The target is the toxin RelE3 from Bacteroidota, possibly a single domain of it: MTIEFDKSFAKSLDKIKNKSLYAKIEKLILELEKSDSIQDLASIKKLTGFKSYYRIRIGEYRIGLEKINENTFRFLIVAHRKDIYKLFP

The starting binder is a nanobody, numbered sequentially along its chain: QVQLVESGGGVVQPGRSLRLSCAASGFIFAIRNMGWYRQAPGKQRELVARISVADGTTNYADSVKGRFTISRDNSKNTMYLQMNSLKPEDTAVYYCAARPPGADDDDYDHWGQGTQVTVSS

Here is the predicted structure of the unmutated complex.
Amino acid sequence: MTIEFDKSFAKSLDKIKNKSLYAKIEKLILELEKSDSIQDLASIKKLTGFKSYYRIRIGEYRIGLEKINENTFRFLIVAHRKDIYKLFP
Amino acid sequence: QVQLVESGGGVVQPGRSLRLSCAASGFIFAIRNMGWYRQAPGKQRELVARISVADGTTNYADSVKGRFTISRDNSKNTMYLQMNSLKPEDTAVYYCAARPPGADDDDYDHWGQGTQVTVSS
Repeated sequence: MTIEFDKSFAKSLDKIKNKSLYAKIEKLILELEKSDSIQDLASIKKLTGFKSYYRIRIGEYRIGLEKINENTFRFLIVAHRKDIYKLFP
Repeated sequence: QVQLVESGGGVVQPGRSLRLSCAASGFIFAIRNMGWYRQAPGKQRELVARISVADGTTNYADSVKGRFTISRDNSKNTMYLQMNSLKPEDTAVYYCAARPPGADDDDYDHWGQGTQVTVSS
């Protein structure tokens, strides 16, 4: 599976001063790249009312992502659960 | 396993150019801030150049501004340092380094083994 990174994702991650979160995200991405299906993640949900937007839960944080095609997802943003719905979609 | 492998060093005459490469593996290159450092014998390791992942912002040591250019190619997991108009004071071992997102500008957690650059008549 191919994972792409929007500049907004890199910016939002860089602003979060949390090494533990970064380590969990890196591990998640490496596992996803080996996977054949995004649904293999228990922590992912498709956003109701949107065709191709998904959200991943990691502790108190959420990753917003977009399905580009069956084998490609683009990470768009990471934010605290309190902030994500103001920023994504 | 994280690896950073420098290449492209050598012995050159003053005024010549070299291009260093840093091949990365074992981490997600596309979301890492990267830098080049150098160390001459008997001196402390010093920043040469760094490049931000987010917007490609570059920062250079005053001693190399206008002569050196840092760049990256995320599709090849590779960072570069183009070194033009080389001077004897550029003689050093050059190291690539990776810094996690959100860390301080000098908080690097992965370093390469280094490549020797010697500028001599």

All structures and outcomes described here are computed predictions, and none comes from an experiment.

The first mutant, P100F, changes a CDR3 proline that rests against target Tyr22. Once the swap is introduced, the nanobody is predicted to bind about as tightly as before, and Pro100 stays. The phenylalanine reaches target Lys19 as well as Tyr22, and binder Ile31 gains a backbone hydrogen bond to Tyr22, but the added contacts bring no evident benefit.

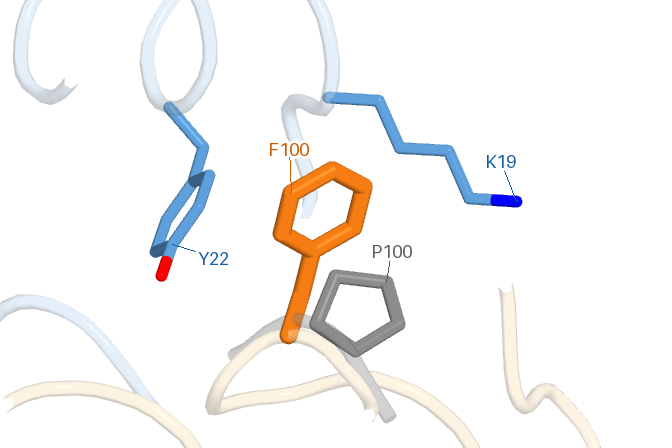
P100F, with the old side chain in gray, the new one in orange, and target Lys19 and Tyr22 in blue. Each close-up shows one of several predicted models, with close polar atoms joined by dashes; the text goes by what most predictions agree on, which may be fewer bonds.

G102R replaces a CDR3 glycine whose backbone hydrogen-bonds to target Asp14. The mutant is predicted to perform worse than the best design so far and is dropped. It cannot be placed reliably on the target, so its contacts are unknown. The loop may need glycine's small size or flexibility.

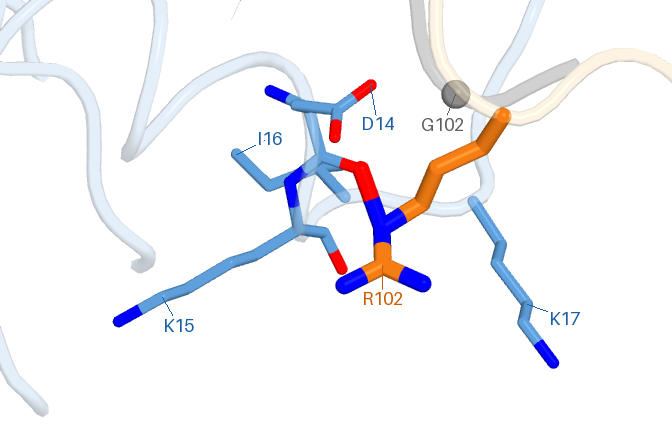
G102R beside target Asp14, Lys15, Ile16 and Lys17.

I31A shortens a CDR1 isoleucine that lies against target Phe5, Phe9 and Tyr22. Compared with the best design so far, the computed result is worse, and the swap is discarded. No dependable binding geometry emerges, but alanine is probably too small to fill the space among these aromatic rings.

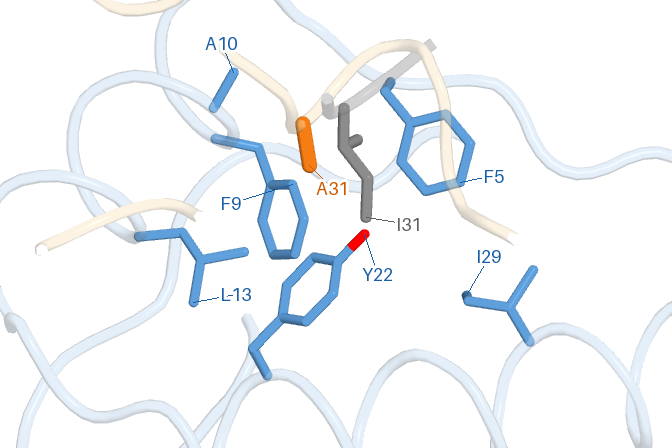
I31A among target Phe5, Phe9, Leu13 and Tyr22.

I31L exchanges the same isoleucine, with its contacts to target Phe5, Phe9 and Tyr22, for its isomer. The binding prediction is a gain, and the swap is carried forward. Leucine touches the same residues, so the contacts alone do not explain the difference. It keeps the hydrophobic bulk that alanine lacks, and branching farther from the backbone may fit the rings better.

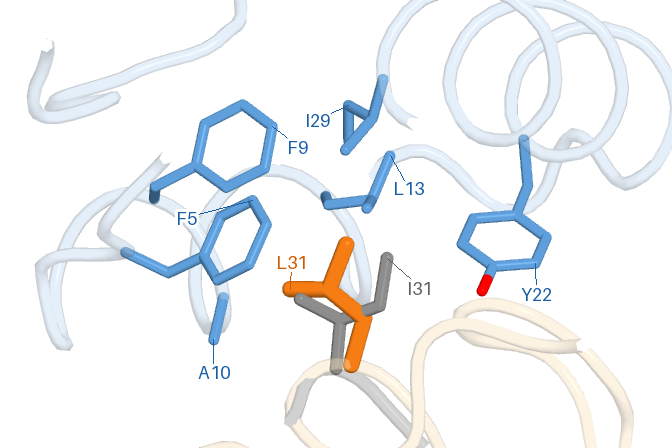
I31L among target Phe5, Phe9, Leu13 and Tyr22.

R99K alters a CDR3 arginine that has no persistent contact with the target. With lysine in place, predicted binding becomes weaker, so Arg99 stays. Lysine also makes no lasting contact, and binder Ala103 loses its contact with target Lys19. Arginine may help shape the loop in a way that positive charge alone cannot.

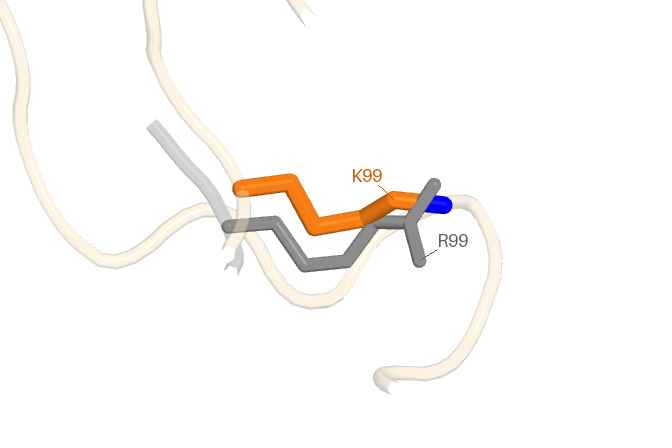
R99K, with no target residue near enough to be drawn.

G102K returns to the glycine whose backbone bonds to target Asp14. This mutant is expected to perform far worse than the best design so far and is set aside. Its position on the target is uncertain. The lysine and arginine results together suggest that a long, positive side chain is poorly tolerated here, despite the nearby acid.

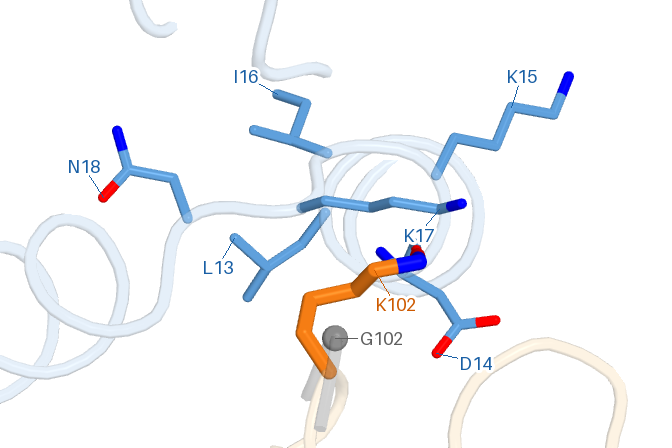
G102K beside the target stretch from Leu13 to Asn18.

V53F enlarges a CDR2 valine that touches target Ala10. The modelled comparison with the best design so far comes out better, and the design now carries I31L+V53F. Phe53 spans Ala10 and Asp14 on the target helix, while binder Leu31 gains target Leu13. Binder Ala54 leaves target Lys11, and binder Pro101 and Gly102 lose their contacts with Asp14. Broader coverage of the helix plausibly outweighs these losses.

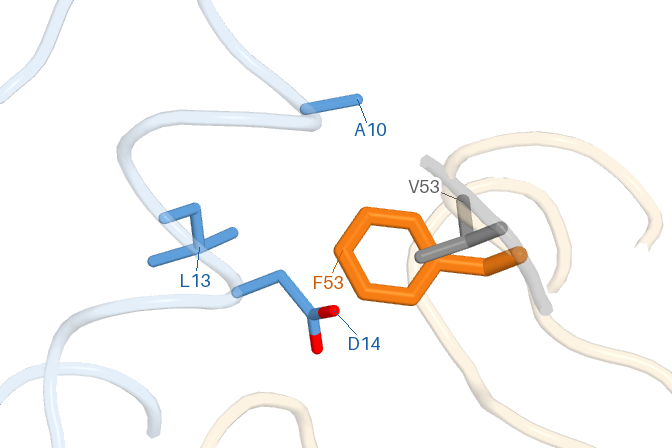
V53F with target Ala10, Leu13 and Asp14.

R32K changes a CDR1 arginine that leans on target Tyr22, hydrogen-bonds to it and forms a salt bridge with target Glu26. The prediction for binding is a large loss, and Arg32 is retained. Lysine still touches Tyr22 but makes neither polar interaction, although binder Gly102 regains its bond to target Asp14. The reach and hydrogen-bonding geometry of the guanidinium group appear to matter more than charge alone.

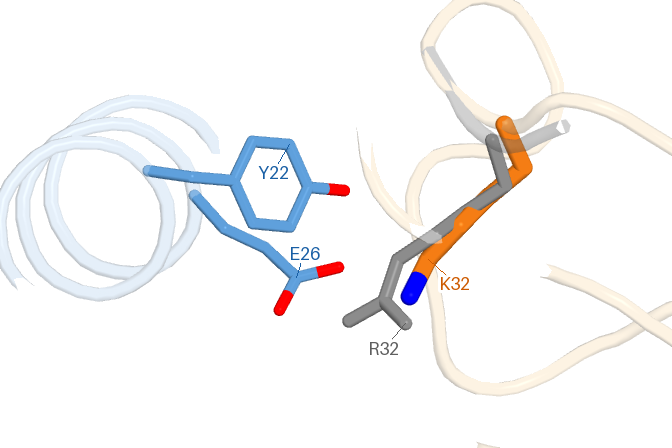
R32K with target Tyr22 and Glu26.

P100F is now tested on the I31L+V53F design, where the proline still rests on target Tyr22. Once it is introduced, the nanobody is predicted to become a much weaker binder, and the swap is rejected. Phe100 again touches target Lys19 and Tyr22, and the backbone of binder Gly102 bonds to target Asp14 and Lys17. These contacts do not explain the loss, but the contrast with the earlier neutral result suggests that the swap's effect depends on the surrounding sequence.

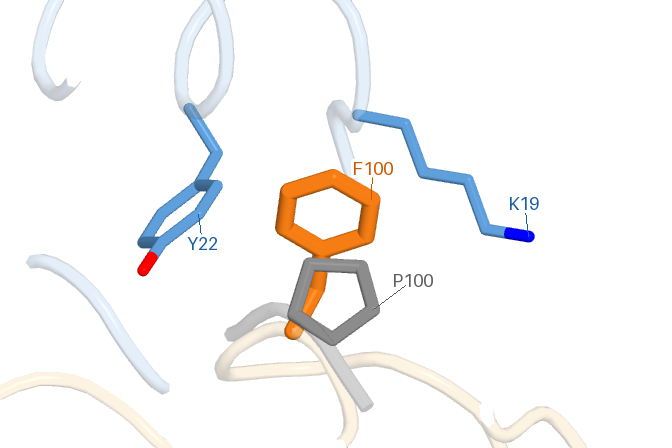
P100F with target Lys19 and Tyr22.

A30G removes a CDR1 methyl group that contacts target Phe5. In the prediction, the mutant performs far worse than the best design so far, so Ala30 remains. Glycine has no stable target contact, while binder Gly102 recovers its bond to target Asp14. Lost hydrophobic contact and a more flexible CDR1 could both contribute.

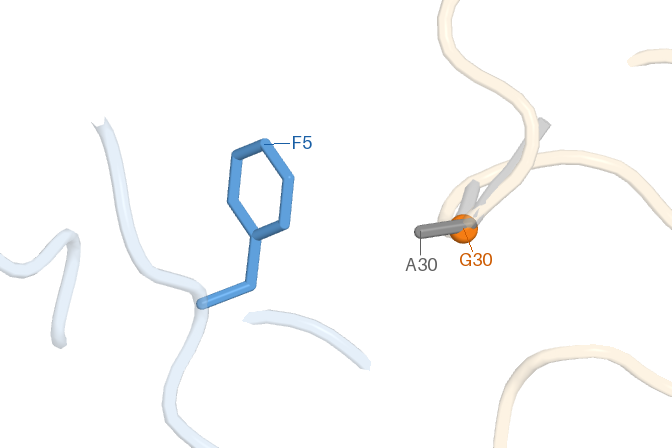
A30G next to target Phe5.

N33D puts a negative charge on a CDR1 residue that now only grazes target Asp14. Relative to the best design so far, the computed outcome is better, and the swap joins I31L+V53F. Asp33 makes no persistent target contact. Binder Phe53 gains target Leu13, while hydrogen bonds from binder Ile28 to target Glu26 and from binder Arg32 to target Tyr22 disappear. The contacts offer no clear explanation, especially as an acid near Asp14 would ordinarily be repelled, though a small shift toward better hydrophobic packing is possible.

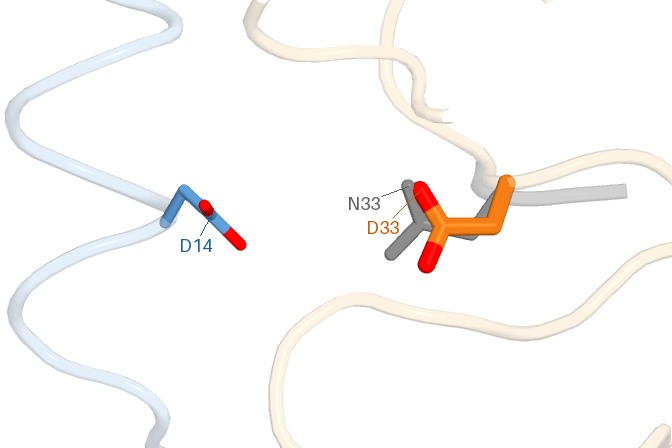
N33D near target Asp14.

I28L changes a CDR1 isoleucine seated against target Phe5, Ile29 and Leu30. The expected effect on binding is a large loss, and Ile28 is kept. Leucine retains Ile29 and adds contact and a backbone hydrogen bond with target Glu26, but leaves Phe5 and Leu30. Among other shifts, binder Phe53 loses target Leu13, and binder Asp33 approaches the like charge of target Asp14. Isoleucine's shape seems to help seat the whole binder.

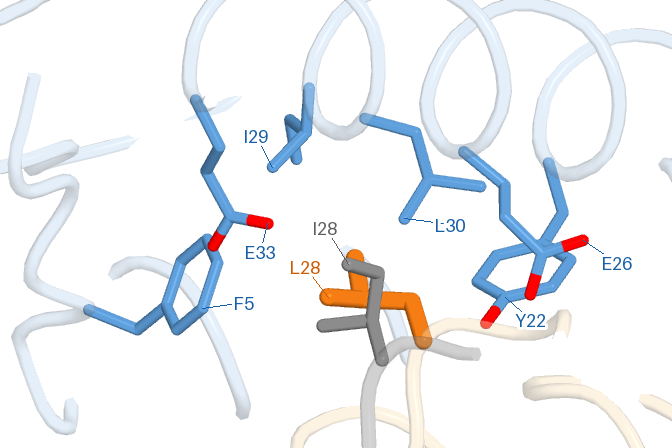
I28L with target Phe5, Glu26, Ile29 and Leu30.

A54Y places a large ring at a CDR2 alanine that touches target Asp14. With this swap, modelled binding becomes much weaker, and it is not adopted. Tyrosine contacts target Ala10 and Asp14, and binder Arg32 and Gly102 regain their hydrogen bonds, but binder Phe53 loses target Leu13. A second ring may crowd its neighbor out of position.

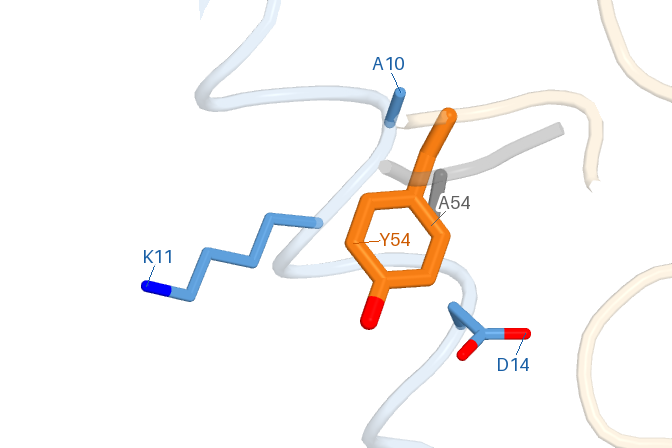
A54Y with target Ala10, Lys11 and Asp14.

P101F replaces a CDR3 proline lying against target Leu13 and Tyr22. The mutant is predicted to fare far worse than the best design so far, and Pro101 stays. Phenylalanine keeps both partners and adds target Asp14, Lys17, Asn18 and Lys19. However, binder Asp107 loses its salt bridge to Lys19, binder Pro100 leaves Tyr22, and binder Phe53 leaves Leu13. The bulky ring, or the loss of proline's rigidity, probably disturbs the surrounding interface.

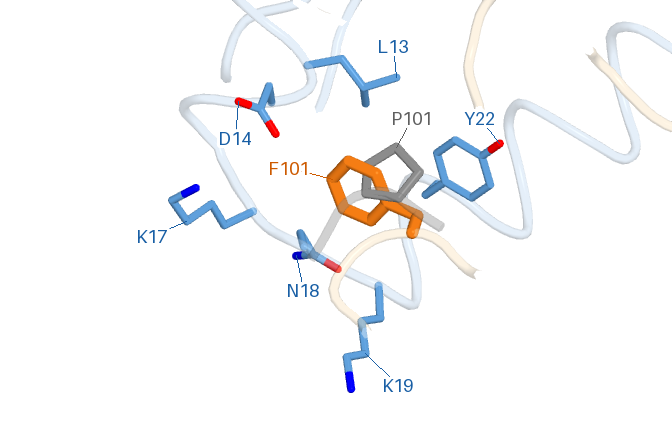
P101F with target Leu13, Asp14, Lys17, Asn18, Lys19 and Tyr22.

I28T puts a smaller, polar residue in place of the isoleucine that contacts target Phe5, Ile29 and Leu30. Against the best design so far, the computed result is far worse, and the swap is dropped. Threonine keeps Phe5 and Ile29, touches target Glu26 and bonds to it through the backbone, but loses Leu30. Binder Pro101 also loses target Leu13. Both leucine and threonine give up Leu30, suggesting that this site needs isoleucine's shape and hydrophobic reach together.

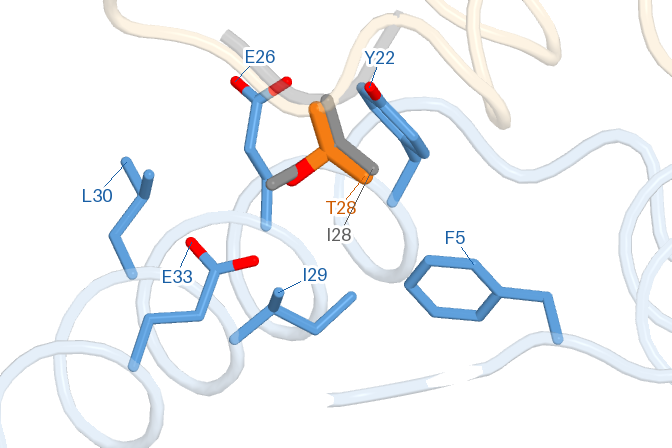
I28T with target Phe5, Glu26, Ile29 and Leu30.

R32Y replaces the CDR1 arginine that forms a salt bridge with target Glu26. The binding prediction is a large loss, so Arg32 is retained. Tyrosine lies against target Tyr22 and hydrogen-bonds to Glu26. Elsewhere, binder Asp109 gains a salt bridge with target Lys19, and binder Ala30 loses target Phe5. As with lysine, the salt bridge to Glu26 is gone, and a neutral hydrogen bond appears to be a poor substitute.

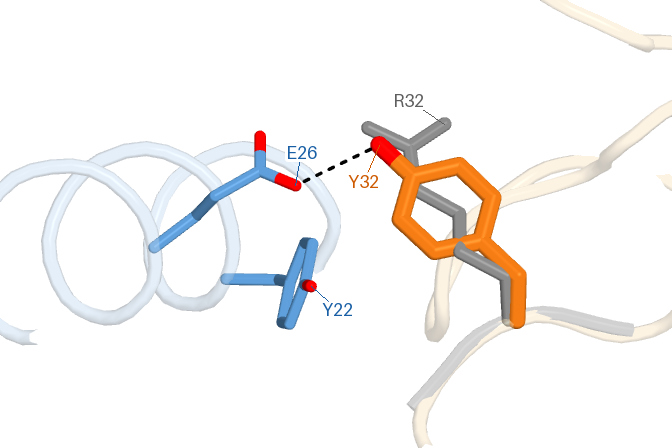
R32Y with target Tyr22 and Glu26.

The best design overall carries I31L+V53F+N33D, has a confidently modelled interface and is predicted to be far better than the start. Its sequence is: QVQLVESGGGVVQPGRSLRLSCAASGFIFALRDMGWYRQAPGKQRELVARISFADGTTNYADSVKGRFTISRDNSKNTMYLQMNSLKPEDTAVYYCAARPPGADDDDYDHWGQGTQVTVSS

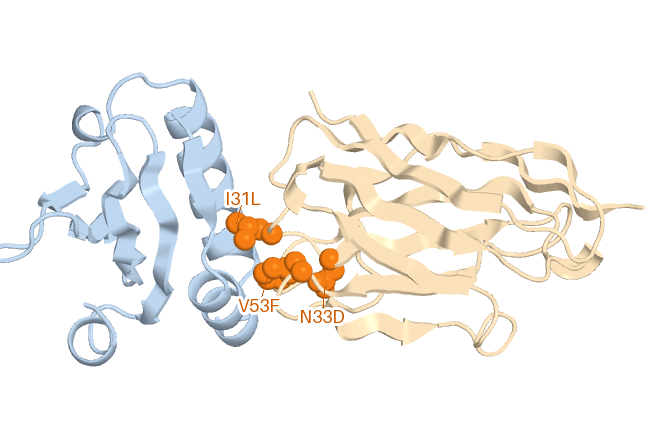
The whole final complex, with the target in pale blue, the binder in pale orange and the I31L+V53F+N33D side chains as orange spheres.

The predictions favor a binder that covers this target's hydrophobic surface with closely fitted side chains. In CDR1, that means isoleucine at 28 against target Phe5, Ile29 and Leu30, alanine at 30 against Phe5, and leucine at 31 among target Phe5, Phe9, Leu13 and Tyr22. In CDR2, phenylalanine at 53 covers target Ala10, Leu13 and Asp14, with a small alanine beside it at 54. In CDR3, prolines at 100 and 101 rest on target Tyr22, and the latter also reaches Leu13. Salt bridges link binder Arg32 to target Glu26 and binder Asp107 to target Lys19. Binder Asp33, Arg99 and Gly102 are also preferred, probably for indirect reasons.

The predictions disfavor trimming the hydrophobic residues of CDR1, leucine at 28, lysine or tyrosine at 32, aromatic rings at 54, 100 or 101, and long positive side chains at 102. Extra contacts or hydrogen bonds alone are a poor guide, since several mutants gain them and are still expected to bind much more weakly.